Mutations in an antibody Fv designed against a bacterial thioredoxin-like fold domain-containing protein

The starting design is an antibody Fv modelled with both chains resting on a bacterial thioredoxin-like fold domain-containing protein. All structures and outcomes here come from computational prediction, with nothing measured in the laboratory.

Target sequence: MEIKVLGTGCPKCKALEKITREVVEESNLNATISKVEDIVEIMKFNVMTTPALVVDGKVVLKGRVPSNDELKEILTKKVFML

Starting design: VH: EVQLQESGPSLVKPSQTLSLTCSVTGDSITRDNYSWIRKFPGNKLEYMGYIEADGNAYYHPSLKSRISITRDTSKNQHYLQLSSVTTEDTATYYCANQGLQYWGEGTLVTVSA VL: DIVLTQSPATLSVTPGDSVSLSCRASQSVSGYLHWYQQKSHESPRLLIKYADALDSGIPSRFSGSGSGTDFTLSINSVETEDFGMYFCQQNYSDLYTFGGGTKLEIK

Co-folded model of the target and the binder:
């Protein structure tokens, strides 16, 4: 599982990265987490709101920070919240 | 092929509450965040606020005491309420996704006695 | 609020002319500046995202440039369908703001 956190390091962007790392660890997921701050790279996903979360090349949420439970559901059940 | 359509009364009296509906087709409103924007006479655009996919809403500070953005996921609709309107609230009102990539057609609301 | 100042307020041109529209931000928005077109009786249409990237389906005669505080939208050889309002918009801050617009009209 490849997870990308898109954003410029704003407070919501930092919060999304933090909760993503926590949920991956808590759920014992085999995932690689990377942060994408470069606008050129962000544009490849056609998102106009940050932060955004990309799982295996698909945008699963954007413009918000979910609860731990919601993110756990997204990452374990592959529910997409585009 | 997400499509948005605003609806509601075109005329509202001062001191009343302006209430608009945004109907979304082509996708679930739980898959994006949605915004309200208005365009005043004279072409000035104002971002009013947005509602997140999880139901939390955020508002422009100048409107915070008068604005409410809500949703009904079973109807795939979100709503704008603006209380205590004056003639200065006369504008064309748009709904859009938060990223402003796709917009509704807009609805003119006139506030007049 | 981040104030976006667009100039000129009005551009009167003949089809075939090339034009540049200016948007200046009161503080840096990095590359988080987007351009919209709005024709009469239509909703705004995204043209340029992130200062210089054309949105899908936008003709190549449109281009954008700039970073930080000074941004330009250019139209090479204006066509009759290009007349209307042009707005810049920033989403660098959580409080999105728009410029006052430039009206592109036929001379």
């Amino acid at each position: 599982m490849e997870i990308k956190v898109l954003g410029t390091g704003c407070p919501k962007c930092k919060a999304l990265e933090k909760i993503t790392r926590e949920v991956v660890e808590e759920s014992n997921l085999n995932a690689t987490i990377s942060k994408v701050e470069d606008i050129v790279e962000i544009m490849k996903f056609n998102v106009m709101t940050t932060p955004a979360l990309v799982v295996d090349g698909k945008v699963v949420l954007k413009g918000r920070v979910p609860s731990n439970d919601e993110l756990k559901e997204i990452l374990t059940k592959k529910v997409f919240m585009l | 092929e997400v499509q948005l359509q605003e609806s509601g009364p075109s005329l509202v009296k001062p001191s009343q509450t302006l209430s608009l509906t945004c109907s979304v087709t082509g996708d679930s409103i739980t898959r994006d965040n949605y915004s309200w924007i208005r365009k005043f006479p004279g072409n000035k655009l104002e971002y009013m606020g947005y509602i997140e996919a999880d139901g939390n809403a955020y508002y422009h500070p100048s409107l915070k005491s008068r604005i409410s953005i809500t949703r009904d996921t079973s109807k795939n609709q979100h709503y704008l309420q603006l209380s205590s309107v004056t003639t200065e609230d006369t504008a064309t009102y748009y709904c859009a996704n938060q990223g402003l990539q796709y917009w509704g057609e807009g609805t003119l609301v006139t506030v007049s006695a | 609020d981040i104030v976006l100042t667009q100039s000129p307020a009005t551009l009167s041109v003949t089809p075939g002319d090339s034009v540049s529209l200016s948007c200046r931000a009161s503080q840096s928005v990095s590359g988080y500046l987007h351009w919209y077109q709005q024709k009469s009786h239509e909703s705004p249409r995204l043209l340029i995202k992130y200062a210089d990237a054309l949105d899908s389906g936008i003709p190549s005669r449109f281009s954008g440039s700039g970073s930080g505080t000074d941004f330009t939208l250019s139209i090479n050889s204006v066509e009759t369908e290009d007349f209307g309002m042009y707005f810049c918009q920033q989403n660098y801050s959580d409080l999105y703001t728009f410029g006052g617009g430039t009206k592109l009209e036929i001379k």

Binder residues carry H: (heavy chain) or L: (light chain), and target residues have no prefix. Numbering runs sequentially along each chain rather than following an antibody scheme.

The target's loop residue M48 lies among H:Q101, L:H34, L:K49 and L:Y50, with its backbone hydrogen-bonded to L:N91. The light chain also covers the helical residues I39 and M43. On the heavy chain, H:D32, H:E52 and H:D54 form salt bridges with K62, K12 and R64, respectively. Each round mutates the incumbent, the best design so far, and mutations are kept only where stated.

1. The binder with H:R31I, H:Y58E and L:D55N is predicted to be a far stronger hit than the starting design. In CDR-H1, H:R31 rests on L82, whereas H:I31 lies against V60 and forms a backbone-to-backbone hydrogen bond with K62. A β-branched hydrophobic residue plausibly suits pairing with this strand, although its effect is not isolated. H:Y58E gives up a glancing contact with K12, and L:D55N has no lasting contact before or after. Elsewhere, H:Q101 and H:Y102 replace L:K49 in hydrogen bonding to N46, and L:Y32 stops packing against T8. All three mutations are kept.

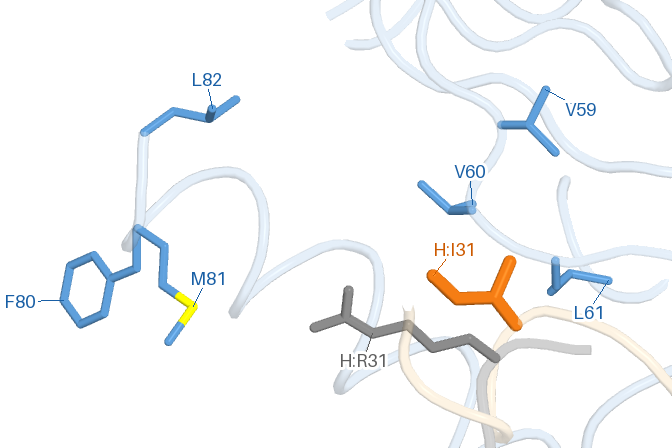
H:R31I near target V60, L61 and L82, with the old side chain gray, the new one orange and target residues blue. Dashes in these pictures mark polar contacts in a single prediction; only those that persist from model to model count as bonds in the text.

2. The variant with L:S93T and L:Y96H is annotated as affinity-enhancing in the prediction. Neither new CDR-L3 residue holds a contact with the target, and the old L:Y96 only grazes T49. The backbone of H:G99, however, gains a hydrogen bond to T49, so the benefit may be indirect, perhaps because the smaller histidine lets CDR-H3 settle. Both mutations join the incumbent.

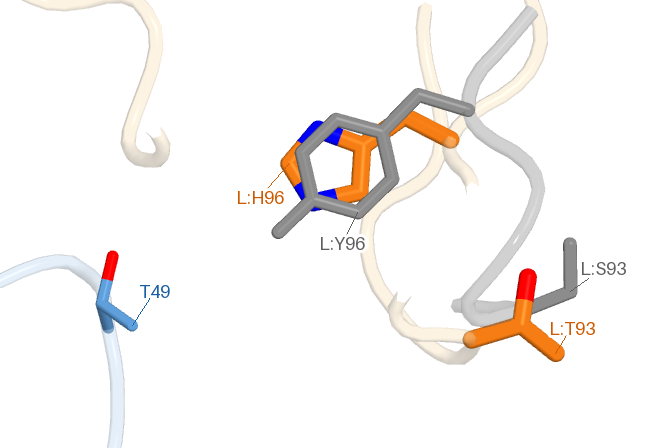
L:Y96H and L:S93T with target T49.

3. H:D27I, H:A53S and H:D54S are expected to leave the Fv binding far less tightly than the incumbent. In CDR-H2, H:A53 packs against R64 and H:D54 now only brushes it, while neither serine engages the target. The pose shifts, and H:I27 meets I39 and M43, whereas H:D27 has no steady partner. The new hydrophobic side chain may favor a competing placement on the patch normally covered by the light chain.

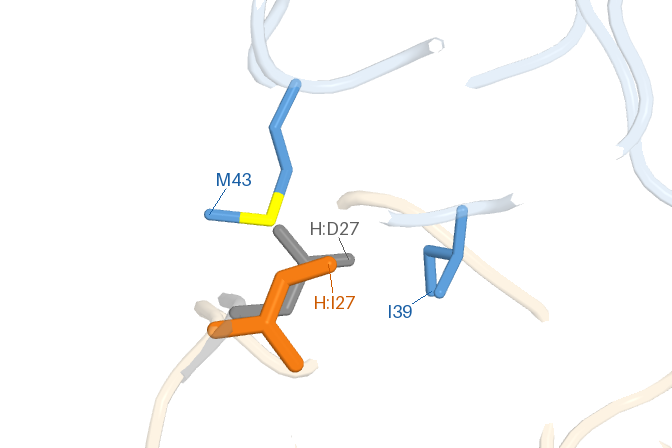
H:D27I near target I39 and M43, with the old binder laid onto the new pose.

4. The binder with H:D27N, H:I31F and H:D54E is a far weaker predicted hit than the incumbent. Of the original residues, H:I31 pairs with the K62 backbone, H:D54 skims R64 and H:D27 is free. The variant cannot be placed reliably, so its contacts are unknown. One possibility is that a bulky phenyl ring disturbs the strand pairing.

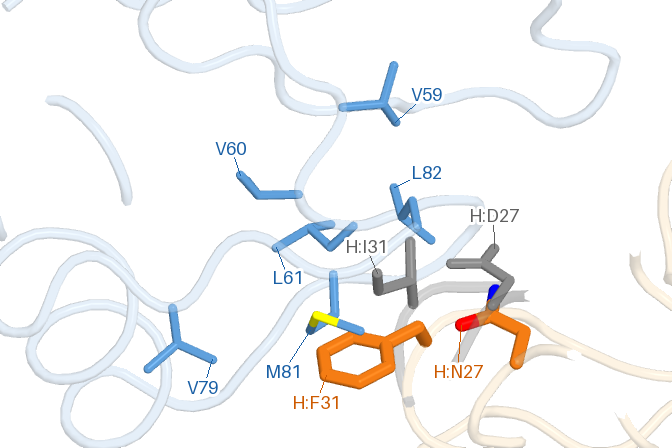
H:I31F and H:D27N with target V60, L61 and L82.

5. The variant with H:I31N, H:E52D and H:G99A is computed to be strongly affinity-lowering. In the incumbent, H:I31 and H:G99 bond through their backbones to K62 and T49, while H:E52 bridges to K12 and lies against R64. No dependable pose emerges. A shorter acid may fall short of K12, but either other change could also contribute.

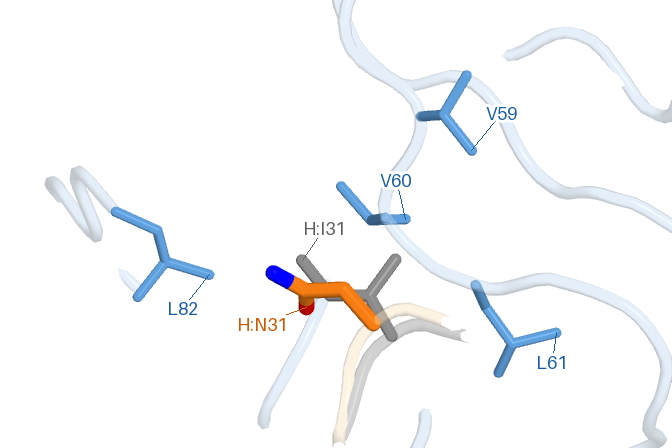
H:I31N near target V60 and L82, overlaid on the earlier pose.

6. H:S28R, H:D32N and H:D54V are predicted to leave the Fv binding much less tightly. H:S28 has no regular partner and H:D54 is marginal, but H:D32 forms the salt bridge with K62. Asparagine keeps the shape of aspartate without its charge, which offers a plausible explanation, although the variant's placement is uncertain.

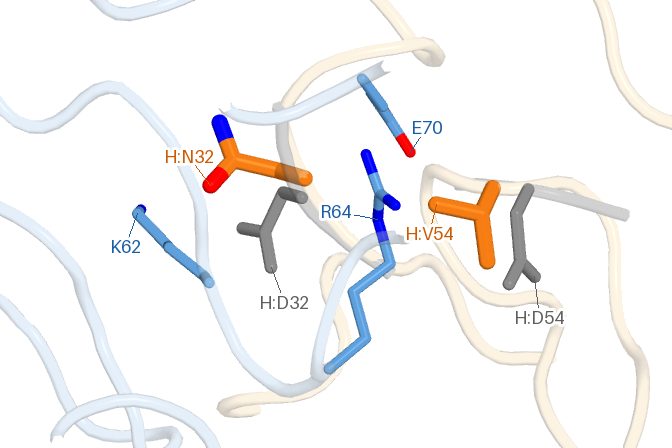
H:D32N and H:D54V with target K62, R64 and E70, overlaid on the earlier pose.

7. The binder with H:D27R and L:Y50R is modelled as a far weaker hit than the incumbent. H:D27 makes no lasting contact, whereas the ring of L:Y50 in CDR-L2 spans I39, M43 and M48. A charged arginine is probably a poor match for that nonpolar surface, though no trustworthy pose is available to show it.

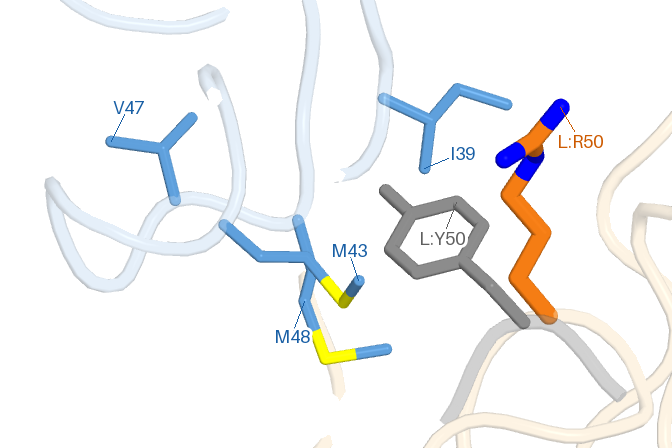
L:Y50R with target I39, M43 and M48, overlaid on the earlier pose.

8. The variant with H:D32E, H:Y102F and L:Y32V is annotated as sharply lowering predicted affinity. H:E32 keeps the K62 salt bridge, but the neighboring H:I31 loses its backbone bond, perhaps because the longer acid displaces the loop. H:F102 lacks the tyrosine hydroxyl and loses the bond to N46. L:Y32 bonds to T8 and packs against I39, while valine only grazes I39. L:K49 also leaves M43, and L:Y50 gains a bond to the V47 backbone. These effects cannot be separated.

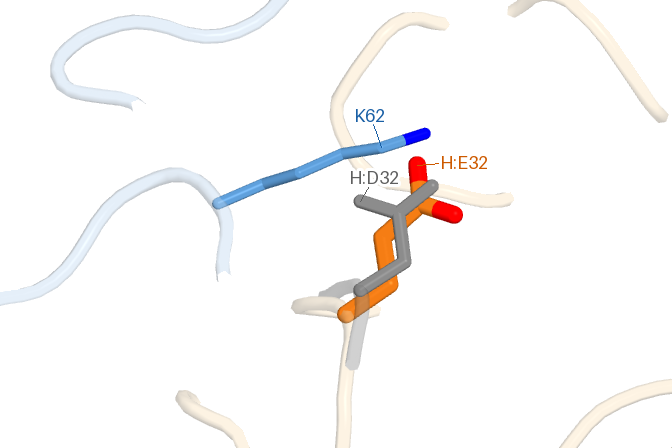
H:D32E beside target K62.

9. H:D32Y, H:N33E and H:Q98M are expected to loosen binding greatly. The original residues supply the K62 salt bridge, a hydrogen bond to the G63 backbone and packing against T49, respectively. The variant has no well-defined position. Tyrosine cannot replace the charge, and the glutamate side chain cannot donate a hydrogen bond as asparagine can, so several losses may combine.

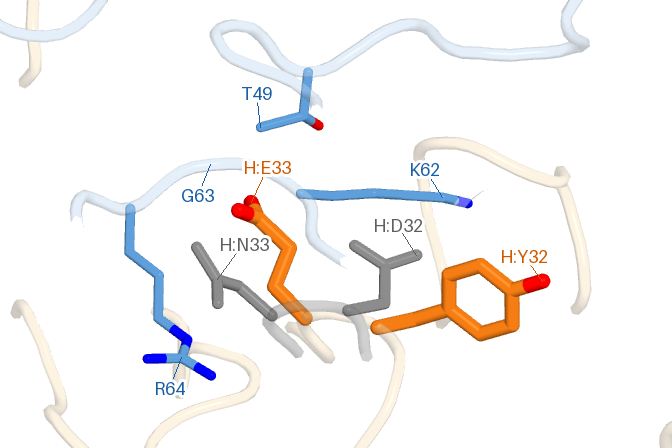
H:N33E and H:D32Y with target K62, G63 and R64, overlaid on the earlier pose.

10. The binder with H:G99T, L:Y32W and L:Y50L is a far weaker computed hit than the incumbent. The changes fall on the backbone bond to T49, the contacts with T8 and I39, and the ring over the hydrophobic patch. New contacts cannot be assigned with confidence. Threonine may crowd CDR-H3, and leucine, though nonpolar, lacks the broad face of tyrosine.

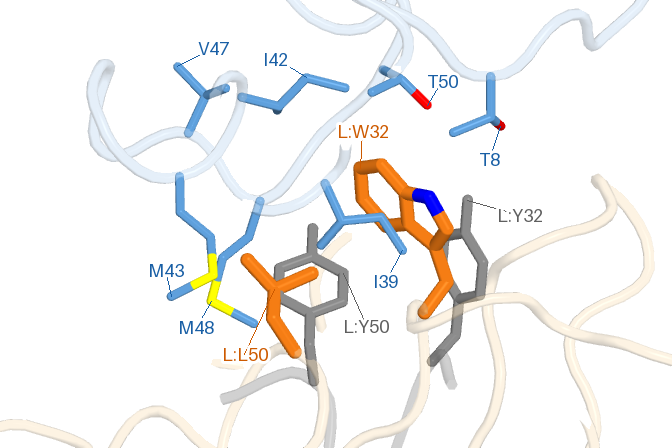
L:Y32W and L:Y50L with target T8, I39, M43 and M48.

11. The variant with H:D32E, H:Q98T and L:Y50W is predicted to be strongly affinity-lowering. Each mutation preserves a chemical class: acidic at K62, polar at T49 and aromatic over I39, M43 and M48. The complex is nonetheless poorly defined, which suggests that length or shape matters at one or more of these positions.

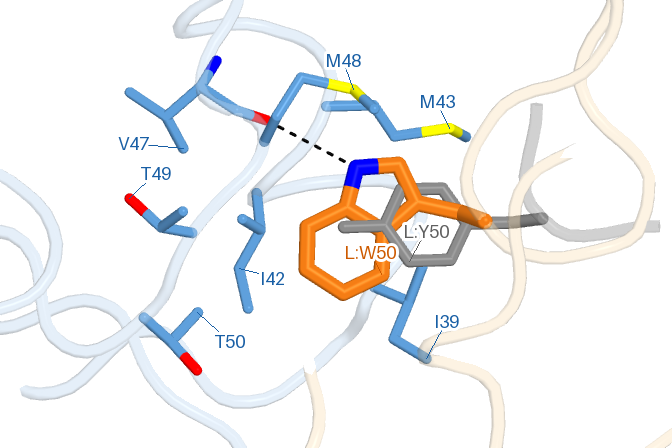
L:Y50W with target I39, M43 and M48.

12. H:D32R, H:G99K and H:Y102E leave the modelled Fv binding far less tightly. The incumbent uses these positions to hold K62, T49 and N46, and the variant finds no reliable arrangement. Arginine would put a like charge beside K62, and lysine would add bulk where glycine brings the backbone close to T49. Both are likely liabilities.

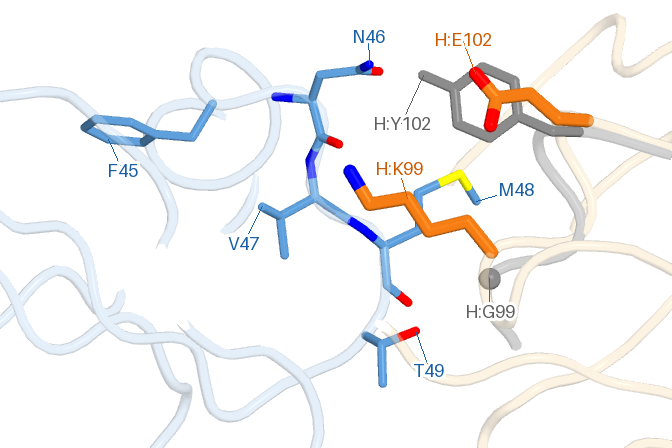
H:G99K and H:Y102E with target N46, M48 and T49, overlaid on the earlier pose.

13. The binder with H:D54W, L:H34Y and L:Y50I is predicted to be a much weaker hit than the incumbent. H:D54 lies at the fringe near R64, while L:H34 and L:Y50 both press against M48. Enlarging one ring and removing the other may spoil the fit around the methionine, but the new geometry is too uncertain to tell.

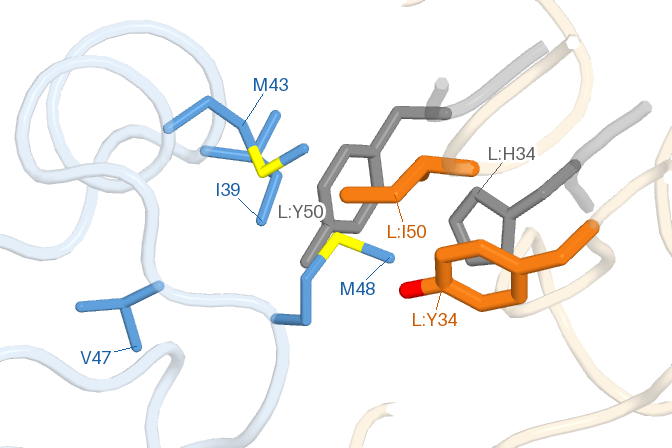
L:Y50I and L:H34Y with target I39, M43 and M48.

14. The variant with L:S30E, L:Y32S and L:D94N is annotated as enhancing computed affinity. L:Y32S gives up the hydrogen bond to T8 and packing against I39, and L:D94N removes a salt bridge with K12. L:S30E has no stable contact before or after. The contacts do not explain the gain, but the lost interactions appear dispensable in this combination. All three mutations join the incumbent.

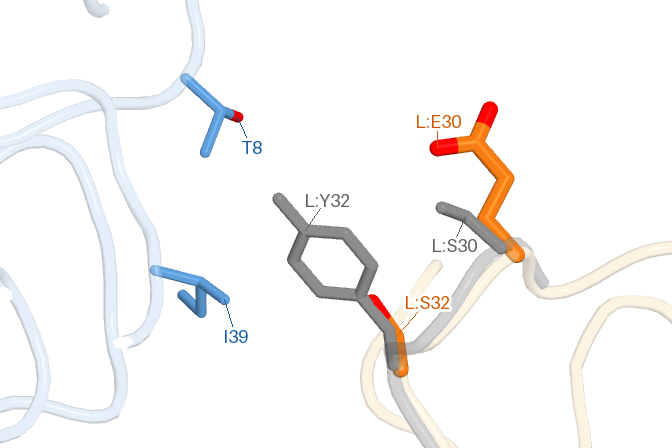
L:Y32S and L:S30E with target T8 and I39.

15. H:I31N, H:D54N and H:Q101E are expected to leave the Fv binding far less tightly than the new incumbent. H:I31 holds V60 and the K62 backbone, H:D54 brushes R64, and H:Q101 bonds to the side chain and backbone of N46 while resting on M48. The variant's pose is unresolved. Asparagine may suit the nonpolar V60 poorly, and glutamate would replace an amide donor with a charge beside M48.

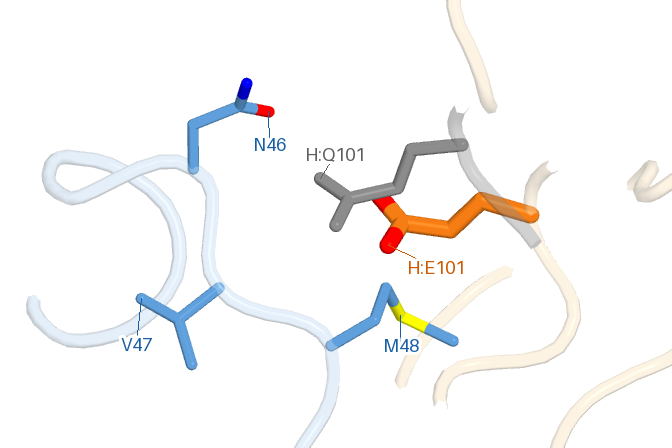
H:Q101E with target N46, V47 and M48.

16. The binder with H:D32E, H:Y102F and L:Y50S is a far weaker predicted hit than the incumbent. The heavy-chain mutations repeat those of round 8, altering the partners of K62 and N46. Serine is also probably too small and polar to cover I39, M43 and M48. No credible placement is found to distinguish these causes.

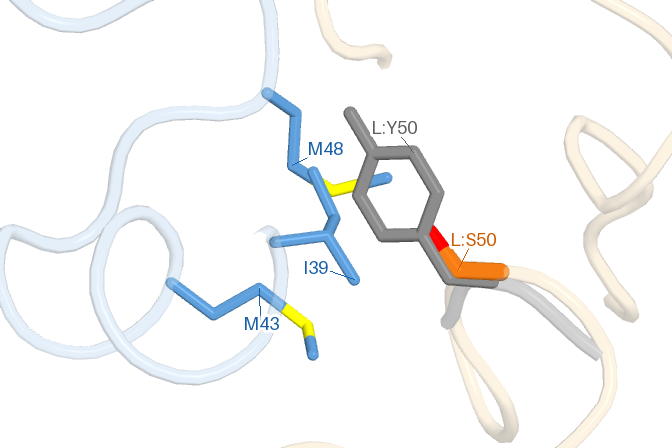
L:Y50S with target I39, M43 and M48, overlaid on the earlier pose.

17. The variant with H:T30R, H:I31L and H:G99A is modelled as strongly affinity-lowering. H:R30 skims R64 as threonine does, and H:L31 keeps both the V60 packing and the K62 backbone bond. The visible change is in CDR-H3, where H:G99A trades the backbone bond to T49 for packing against M48, and H:Q98 loses T49 as well. This suggests, without isolating it, that even a methyl group here disturbs the loop.

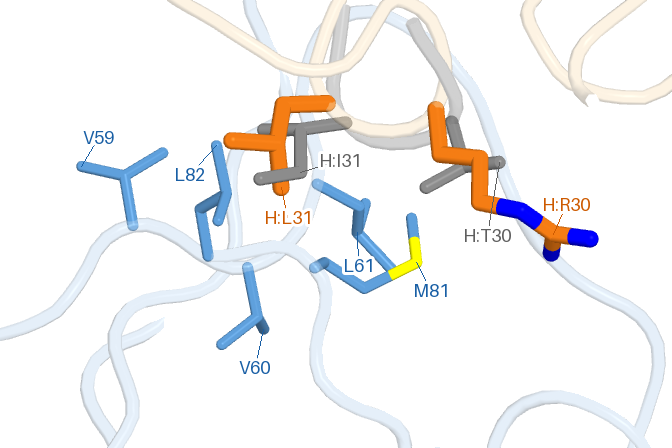
H:I31L and H:T30R with target V60, L61 and L82.

18. L:Y50S and L:N91D are predicted to leave the Fv binding much less tightly. In the incumbent, L:Y50 covers the hydrophobic patch and L:N91 bonds to the M48 backbone. The variant cannot be positioned with confidence. Removing the ring while introducing a nearby negative charge probably makes a poor site for methionine.

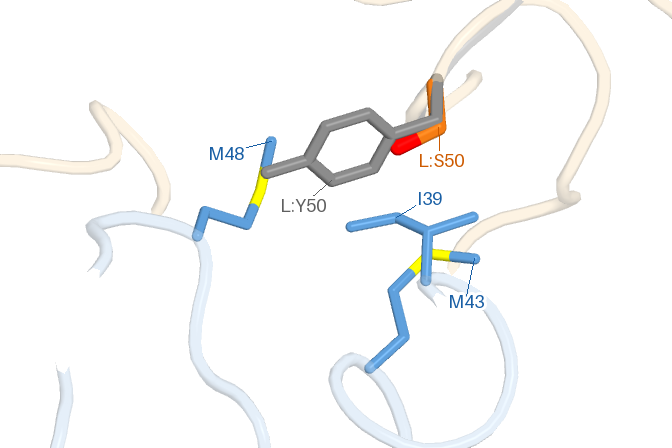
L:Y50S near target I39, M43 and M48, overlaid on the earlier pose.

The best design overall comes from round 14 and carries H:R31I, H:Y58E, L:S30E, L:Y32S, L:D55N, L:S93T, L:D94N and L:Y96H. It is predicted to be far better than the start, and its interface is modelled with moderate confidence.

Final design: VH: EVQLQESGPSLVKPSQTLSLTCSVTGDSITIDNYSWIRKFPGNKLEYMGYIEADGNAEYHPSLKSRISITRDTSKNQHYLQLSSVTTEDTATYYCANQGLQYWGEGTLVTVSA VL: DIVLTQSPATLSVTPGDSVSLSCRASQSVEGSLHWYQQKSHESPRLLIKYADALNSGIPSRFSGSGSGTDFTLSINSVETEDFGMYFCQQNYTNLHTFGGGTKLEIK

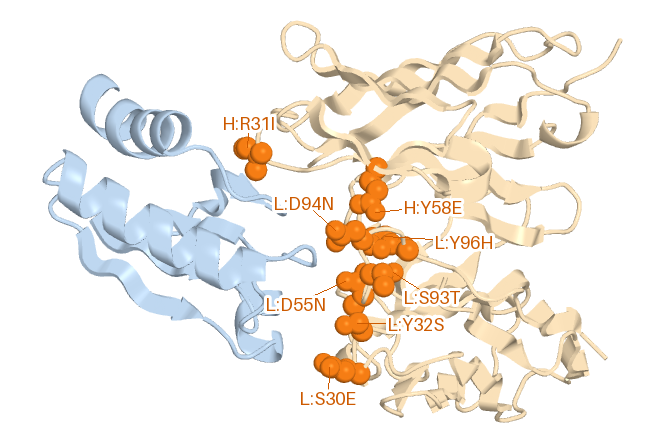
The whole final complex, with the target pale blue, the binder pale orange and side chains that differ from the start as orange spheres.

The predictions favor a binder that surrounds M48 and covers the adjoining I39 and M43. This calls for a tyrosine ring at L:Y50, supported by packing from L:H34, L:L46, L:K49 and L:A53. The target loop from N46 to T49 is best met by neutral hydrogen-bonding groups, namely the amides of H:Q101 and L:N91, the hydroxyl of H:Y102 and the unencumbered backbone of H:G99, with H:Q98 against T49.

Along the target strand and the loop after it, the predictions favor a branched hydrophobic H:I31 at V60, a short acidic H:D32 at K62, an amide H:N33 at G63 and a small H:A53 at R64, with the acidic H:E52 reaching K12. The contacts of L:Y32 and L:D94 appear unnecessary.

The changes to avoid are replacement of L:Y50 or H:D32, even by similar residues, and added bulk at H:G99. Every variant altering H:D27, H:D54 or H:Y102 also fares far worse, although H:D27 and H:D54 have little or no contact with the target after round 1. Because all mutations arrive in groups, these preferences remain inferences about individual positions.